The starting design was an 87-residue helical minibinder that rested its second and third helices against a bacterial PspA-associated domain-containing protein.

Target sequence: MIVRIATEGQYRIDSAYLDKLNEIDNDLVAAIAAGDKDRFKVLLNDLLALVREHGTPVPAEELVESEIVLPPPDTTFEEASEMFIGDGLVPG

Starting binder sequence: NSPEEEAEMISELKELVGILERAVAILETGKKLSEKEKEELYSLLAEANAKNQEVVARAEKLSPVMRMLIATFEGLADKFIRLFKQQ

On binder helix 2, Y42, L45 and A46 gathered around target L63, while N49 and Q53 lay against target A60. On helix 3, E74 and D78 formed salt bridges with target R4, R67 with target D74 and E79, and R82 with target E65. Binder I81 lay along the target loop from L63 to E65, and binder L62 and I70 met target T7.

All structures and effects on binding were computed, with a model scoring each interface, and none was measured. Each step was built on and compared with the reference, the best design up to that point. Residues belong to the binder unless marked as the target's.

## Step 1: positions 53 and 74

The first step combined Q to S at position 53 with E to D at position 74. Q53 had leaned on target A60, and E74 had touched target A6, paired with target R4 and hydrogen-bonded to the backbone of target T7. The variant was far inferior by the score, and the starting design remained the reference. It could not be placed reliably on the target. Both side chains became shorter, so lost reach may have been responsible.

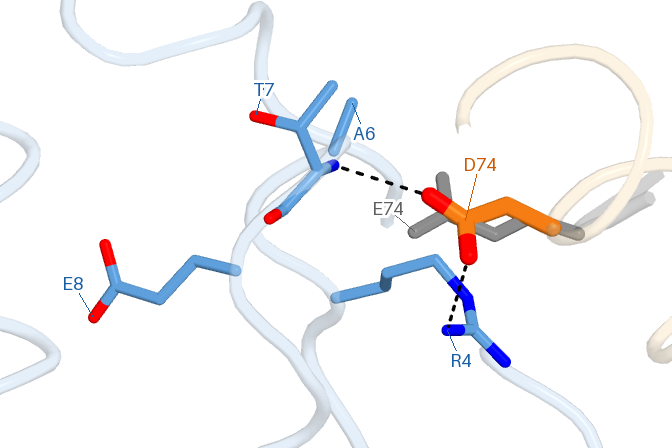
E to D at position 74 beside target R4, A6, T7 and E8, with the old side chain in gray, the new one in orange and target residues in blue. Dashes in these pictures mark polar contacts in a single prediction; the discussion ignores those that don't recur across predictions.

## Step 2: position 49

N to K at position 49 replaced an amide that touched target A60 and hydrogen-bonded to its backbone. Predicted binding was essentially unchanged, and the mutation was not kept. K49 preserved those contacts and also reached target L63 and the backbone of target E62, while E74 lost touch with target A6. The gains may have been offset by that loss or by the cost of ordering a flexible lysine.

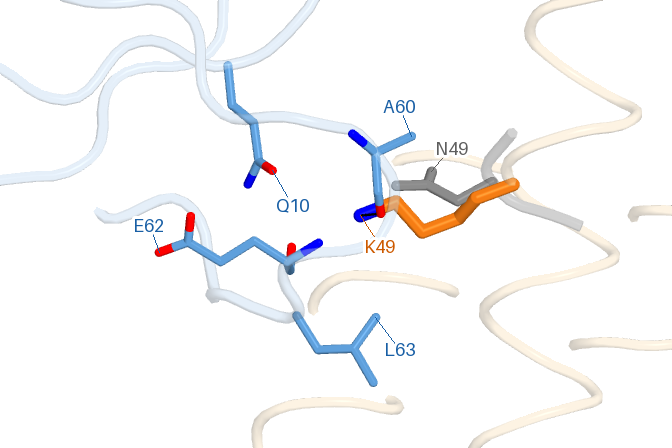
N to K at position 49, with target Q10, A60, E62 and L63.

## Step 3: position 74

Here E to D at position 74 was made alone, shortening the acid that met target R4, A6 and T7. It was predicted to impair binding and was set aside. No dependable binding pose emerged. Aspartate keeps the charge but is a methylene shorter, which may have made those partners harder to reach in this version of the binder.

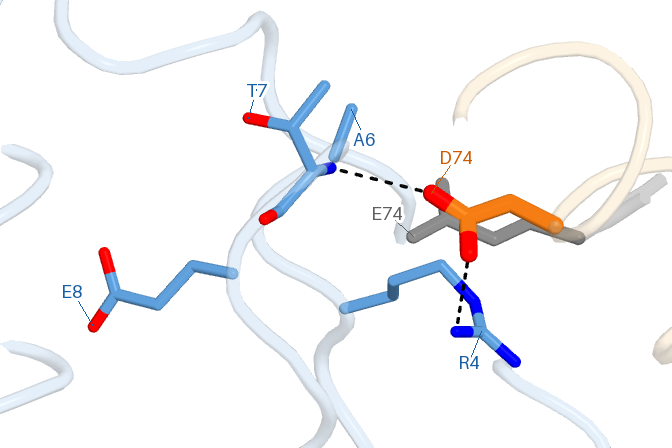
Target R4, A6, T7 and E8 around E to D at position 74.

## Step 4: position 49

N to R at position 49 put a long cation where the amide had held the backbone of target A60. This was expected to reduce affinity sharply, and the model found no convincing arrangement for the complex. Since lysine had been tolerated, positive charge alone was an unlikely cause. The broader guanidinium group perhaps fitted poorly against the target loop.

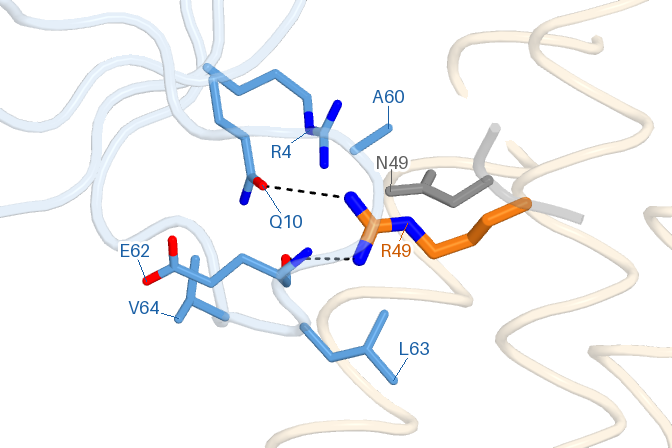
N to R at position 49 among target R4, Q10, A60, E62, L63 and V64.

## Step 5: position 45

The mutation L to K at position 45 changed one of the side chains nestled against target L63. By the score it was far inferior to the reference, and its placement was uncertain. A charged amine probably made a poor neighbor for the target's leucine, since burying a charge means stripping away its water.

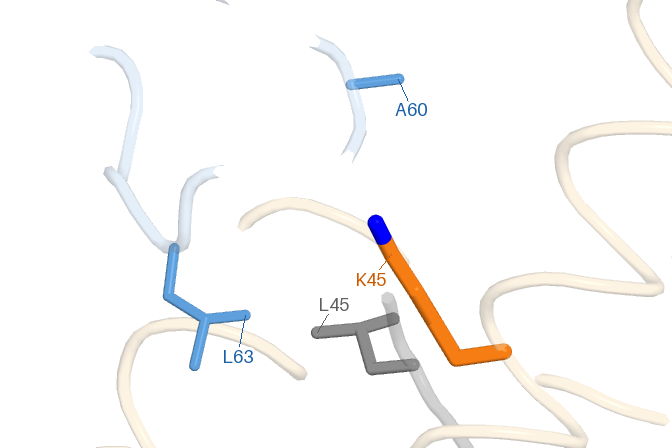
L to K at position 45, near target A60 and L63.

## Step 6: position 78

D to L at position 78 replaced an acid that paired with target R4, lay against target E65 and S66, and hydrogen-bonded to both the backbone and side chain of that serine. Binding was predicted to be severely impaired, with no trustworthy pose to inspect. Leucine branches much as aspartate does, but its side chain forms neither salt bridges nor hydrogen bonds, which likely explained the drop.

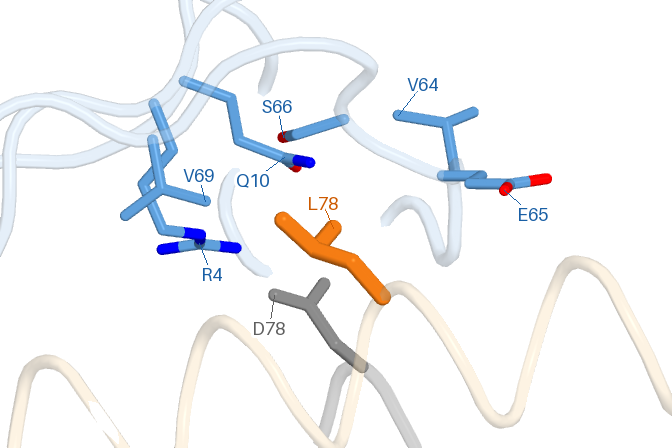
D to L at position 78, with target R4, E65, S66 and their neighbors.

## Step 7: positions 67 and 78

R to V at position 67 came together with D to H at position 78. R67 had rested on target P72 and paired with target D74 and E79, while D78 had linked target R4 and S66. The combination was expected to reduce affinity greatly, and the new contacts could not be established. Losing complementary charges at both sites was a plausible cause, though the two effects could not be separated.

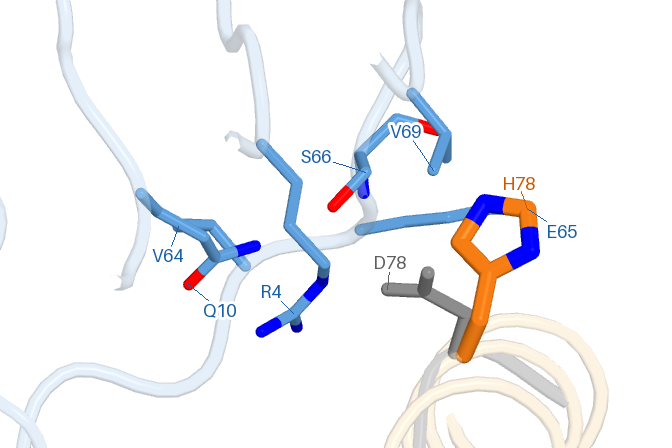
D to H at position 78 near target R4, E65 and S66, with the variant laid onto the reference pose.

## Step 8: position 78

D to Y at position 78 exchanged the small acid between target R4 and S66 for an aromatic ring bearing a hydroxyl. The result was far inferior by the score and had no well-defined binding mode. Tyrosine can form hydrogen bonds, so the site appeared to need more than that, probably a negative charge, a compact shape or both.

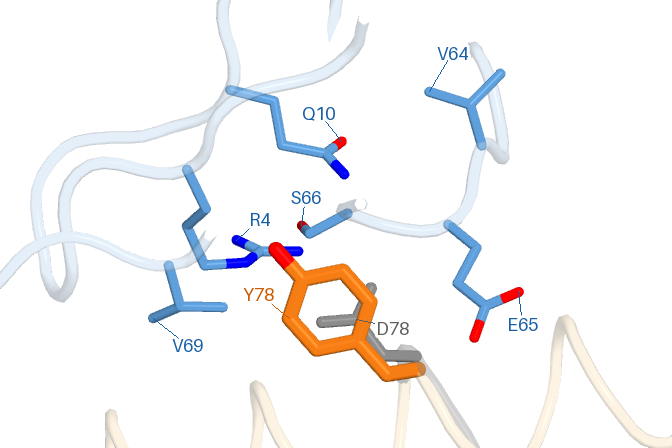
D to Y at position 78, overlaid on the reference pose beside target R4, E65 and S66.

## Step 9: position 81

I to K at position 81 altered the residue lying along target L63, V64 and E65. The mutation was predicted to impair binding heavily, so the starting design was still the reference. The model could not settle how this variant docked. Although target E65 offered a possible charge partner, nonpolar contact with the loop seemed to matter more.

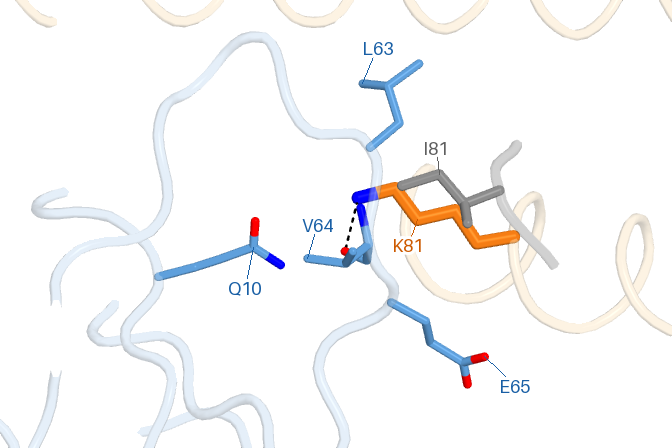
I to K at position 81, facing target Q10, L63, V64 and E65.

## Step 10: positions 45 and 56

This step paired L to V at position 45 with V to I at position 56. L45 had sat against target L63, and V56 had only grazed target T7. The variant was far superior by the score and became the reference, carrying both mutations forward.

V45 still met target L63, and I56 just brushed target T7 and E8. Elsewhere, Y42 gained a hydrogen bond to the backbone of target L63, and L62 left target T7. The smaller valine may have let helix 2 settle closer to the loop, but neither mutation was tested alone, so the credit belonged to the pair.

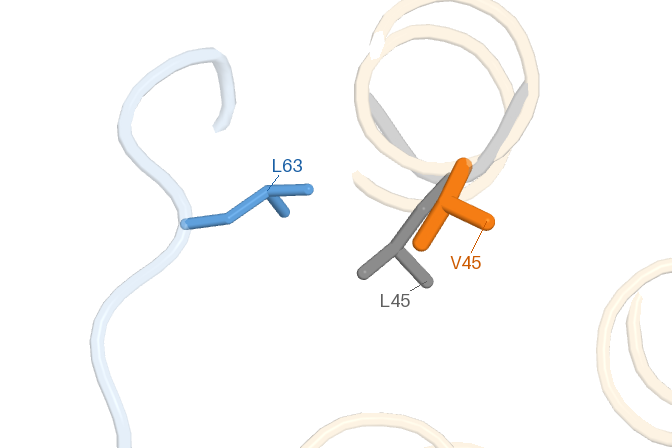
L to V at position 45, next to target L63.

## Step 11: position 81

I to V at position 81 trimmed a methyl group from the side chain covering target L63, V64 and E65. It was expected to enhance affinity and joined the reference. V81 kept the same partners, and neighboring F80 now reached target L63. The smaller, still nonpolar residue plausibly allowed a snugger fit around that leucine.

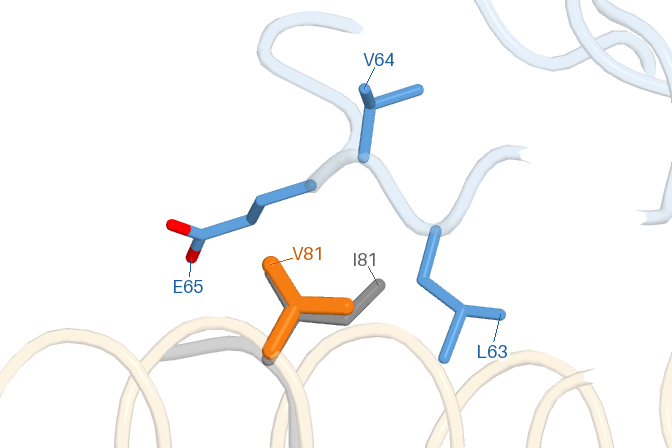
I to V at position 81, along target L63, V64 and E65.

## Step 12: position 56

I to K at position 56 replaced a residue in only glancing contact with target T7 and E8. The variant was inferior by the score, so I56 stayed. K56 pressed against target T7 and hydrogen-bonded to the backbone of target E8, but Q53 lost its own bond to that backbone. Contacts of A46 with target E61 and of E74 with target A6 also disappeared. The lysine seemed to gain its contacts at the expense of others.

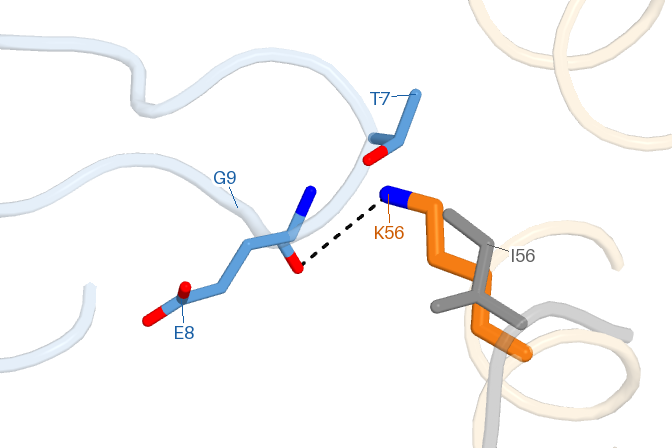
I to K at position 56, with target T7, E8 and G9.

## Step 13: position 71

A to I at position 71 enlarged a helix 3 residue that had made no consistent contact with the target. This was predicted to improve binding, and the variant became the reference. I71 lay against target T7, and R67 picked up contact with target P72, as in the starting design. Isoleucine likely filled space beside the threonine that alanine was too short to occupy.

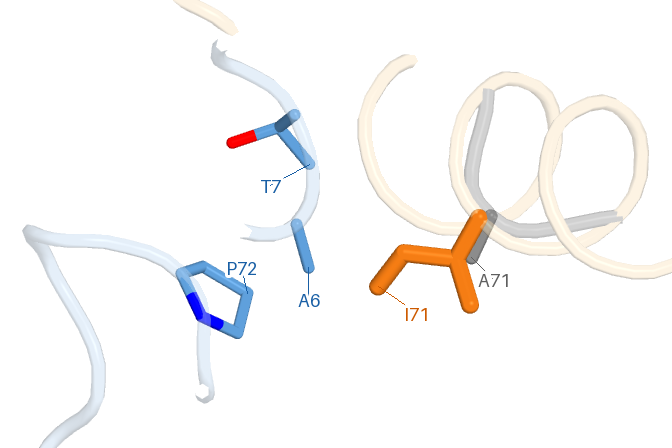
A to I at position 71, beside target A6, T7 and P72.

## Step 14: positions 67 and 80

R to E at position 67 was combined with F to R at position 80. R67 had formed salt bridges with target D74 and E79, and F80 had touched target L63. A large reduction in affinity was expected, and neither mutation was kept. No reliable complex was obtained. An acid facing the target's acids and a charge beside its leucine could each have been harmful.

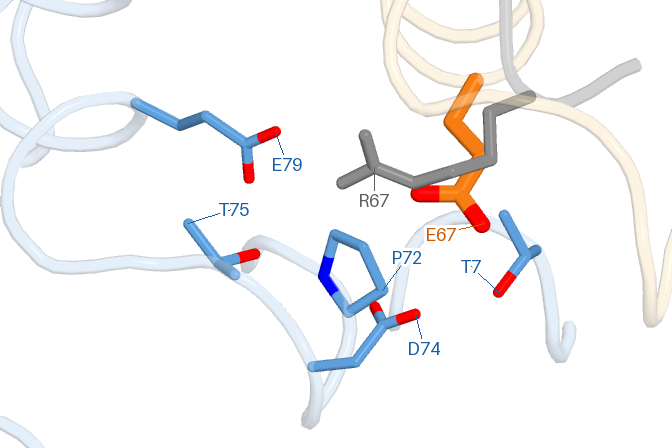
R to E at position 67, with target T7, P72, D74, T75 and E79.

## Step 15: positions 46 and 74

A to Q at position 46 accompanied E to D at position 74. A46 had bordered target L63, and E74 had engaged target R4, A6 and T7. The variant was about level with the reference by the score and was not adopted.

Q46 stayed on target L63 and hydrogen-bonded to the backbone of target E61. Binder D74 kept the salt bridge to target R4 and the backbone bond to target T7, but no longer touched target A6. I71 reached target P72, while target L63 lost its hydrogen bond from Y42 and its contact with F80. Aspartate had fared worse in step 3, so either Q46 or the mutations adopted since then may have compensated for it.

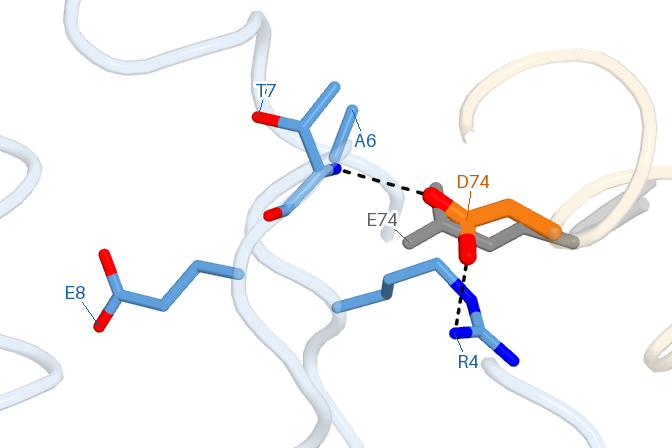
E to D at position 74, shown with target R4, A6, T7 and E8.

## Step 16: positions 74 and 80

E to F at position 74 and F to Y at position 80 changed, respectively, an acid paired with target R4 and a ring resting on target L63. Together they were predicted to impair binding severely, leaving the binder's position unresolved and the reference unchanged. Phenylalanine could not supply the salt bridge that both acids had made at position 74, a likely cost, although the added hydroxyl at position 80 may also have contributed.

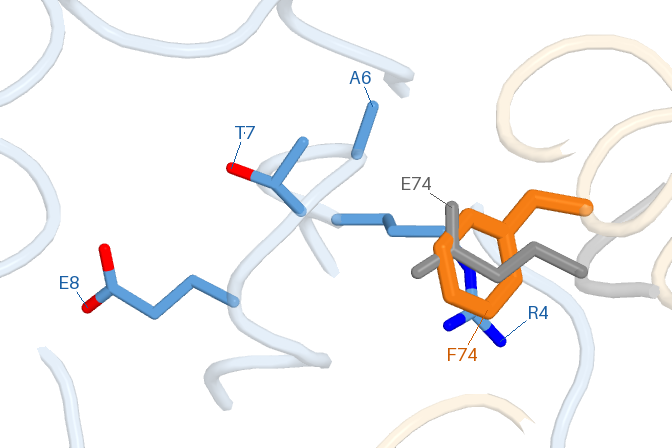
E to F at position 74, near target R4, A6, T7 and E8.

## Step 17: positions 49 and 67

N to L at position 49 was made alongside R to Y at position 67. In the reference, N49 bonded to the backbone of target A60 and touched target L63, while R67 met target P72, D74 and E79. By the score the variant was far inferior, and it was dropped.

L49 lay against target E61 and L63 without the backbone bond. Y67 touched target T7 and P72 and hydrogen-bonded to target D74, but the salt bridges were gone. Target L63 also lost its backbone bond from Y42 and its contact with A46. The new packing apparently could not replace the lost polar interactions, though each mutation's share was unknown.

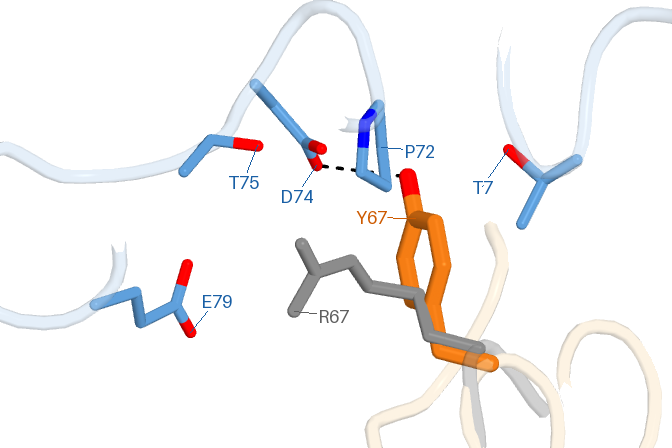
R to Y at position 67, among target T7, P72, D74, T75 and E79.

## The resulting design

The best design overall was the one from step 13, far superior to the start by the score and with a confidently modelled interface. It carried L to V at position 45, V to I at position 56, A to I at position 71 and I to V at position 81.

Final binder sequence: NSPEEEAEMISELKELVGILERAVAILETGKKLSEKEKEELYSLVAEANAKNQEVIARAEKLSPVMRMLIITFEGLADKFVRLFKQQ

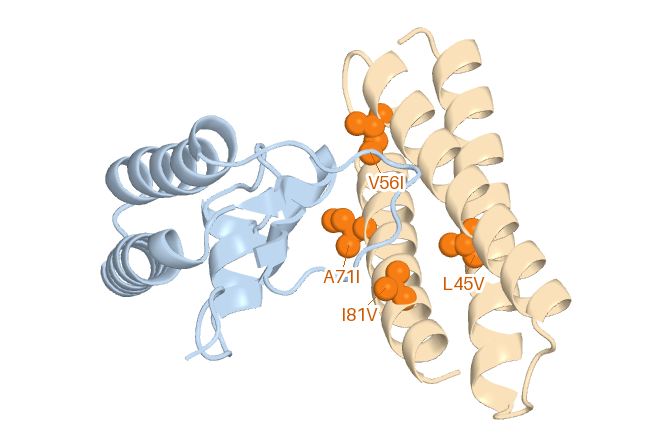
The whole final complex, with the target in pale blue, the binder in pale orange and side chains that differ from the start as orange spheres.

## What this target wants

The predictions favored close nonpolar packing at two target sites. Target L63 was surrounded by Y42, V45, A46, F80 and V81, with valine preferred to isoleucine at position 81. Target T7 was covered by I56, L62, I70 and I71, with isoleucine preferred to alanine at position 71. V45 and I56 were favored as a pair.

Around these patches, the predictions favored matched charges and hydrogen bonds to the target backbone. That meant aspartate at position 78 for target R4 and S66, an acid at position 74 for target R4 and T7, with glutamate the safer choice, and arginine at position 67 for target D74 and E79, although R67 was only ever changed alongside another residue. N49 and Q53 supplied backbone hydrogen bonds, and R82, never varied, paired with target E65.

The predictions argued against lysine at positions 45, 56 and 81, arginine at position 49, and trading the acids facing target R4 for bulky uncharged side chains.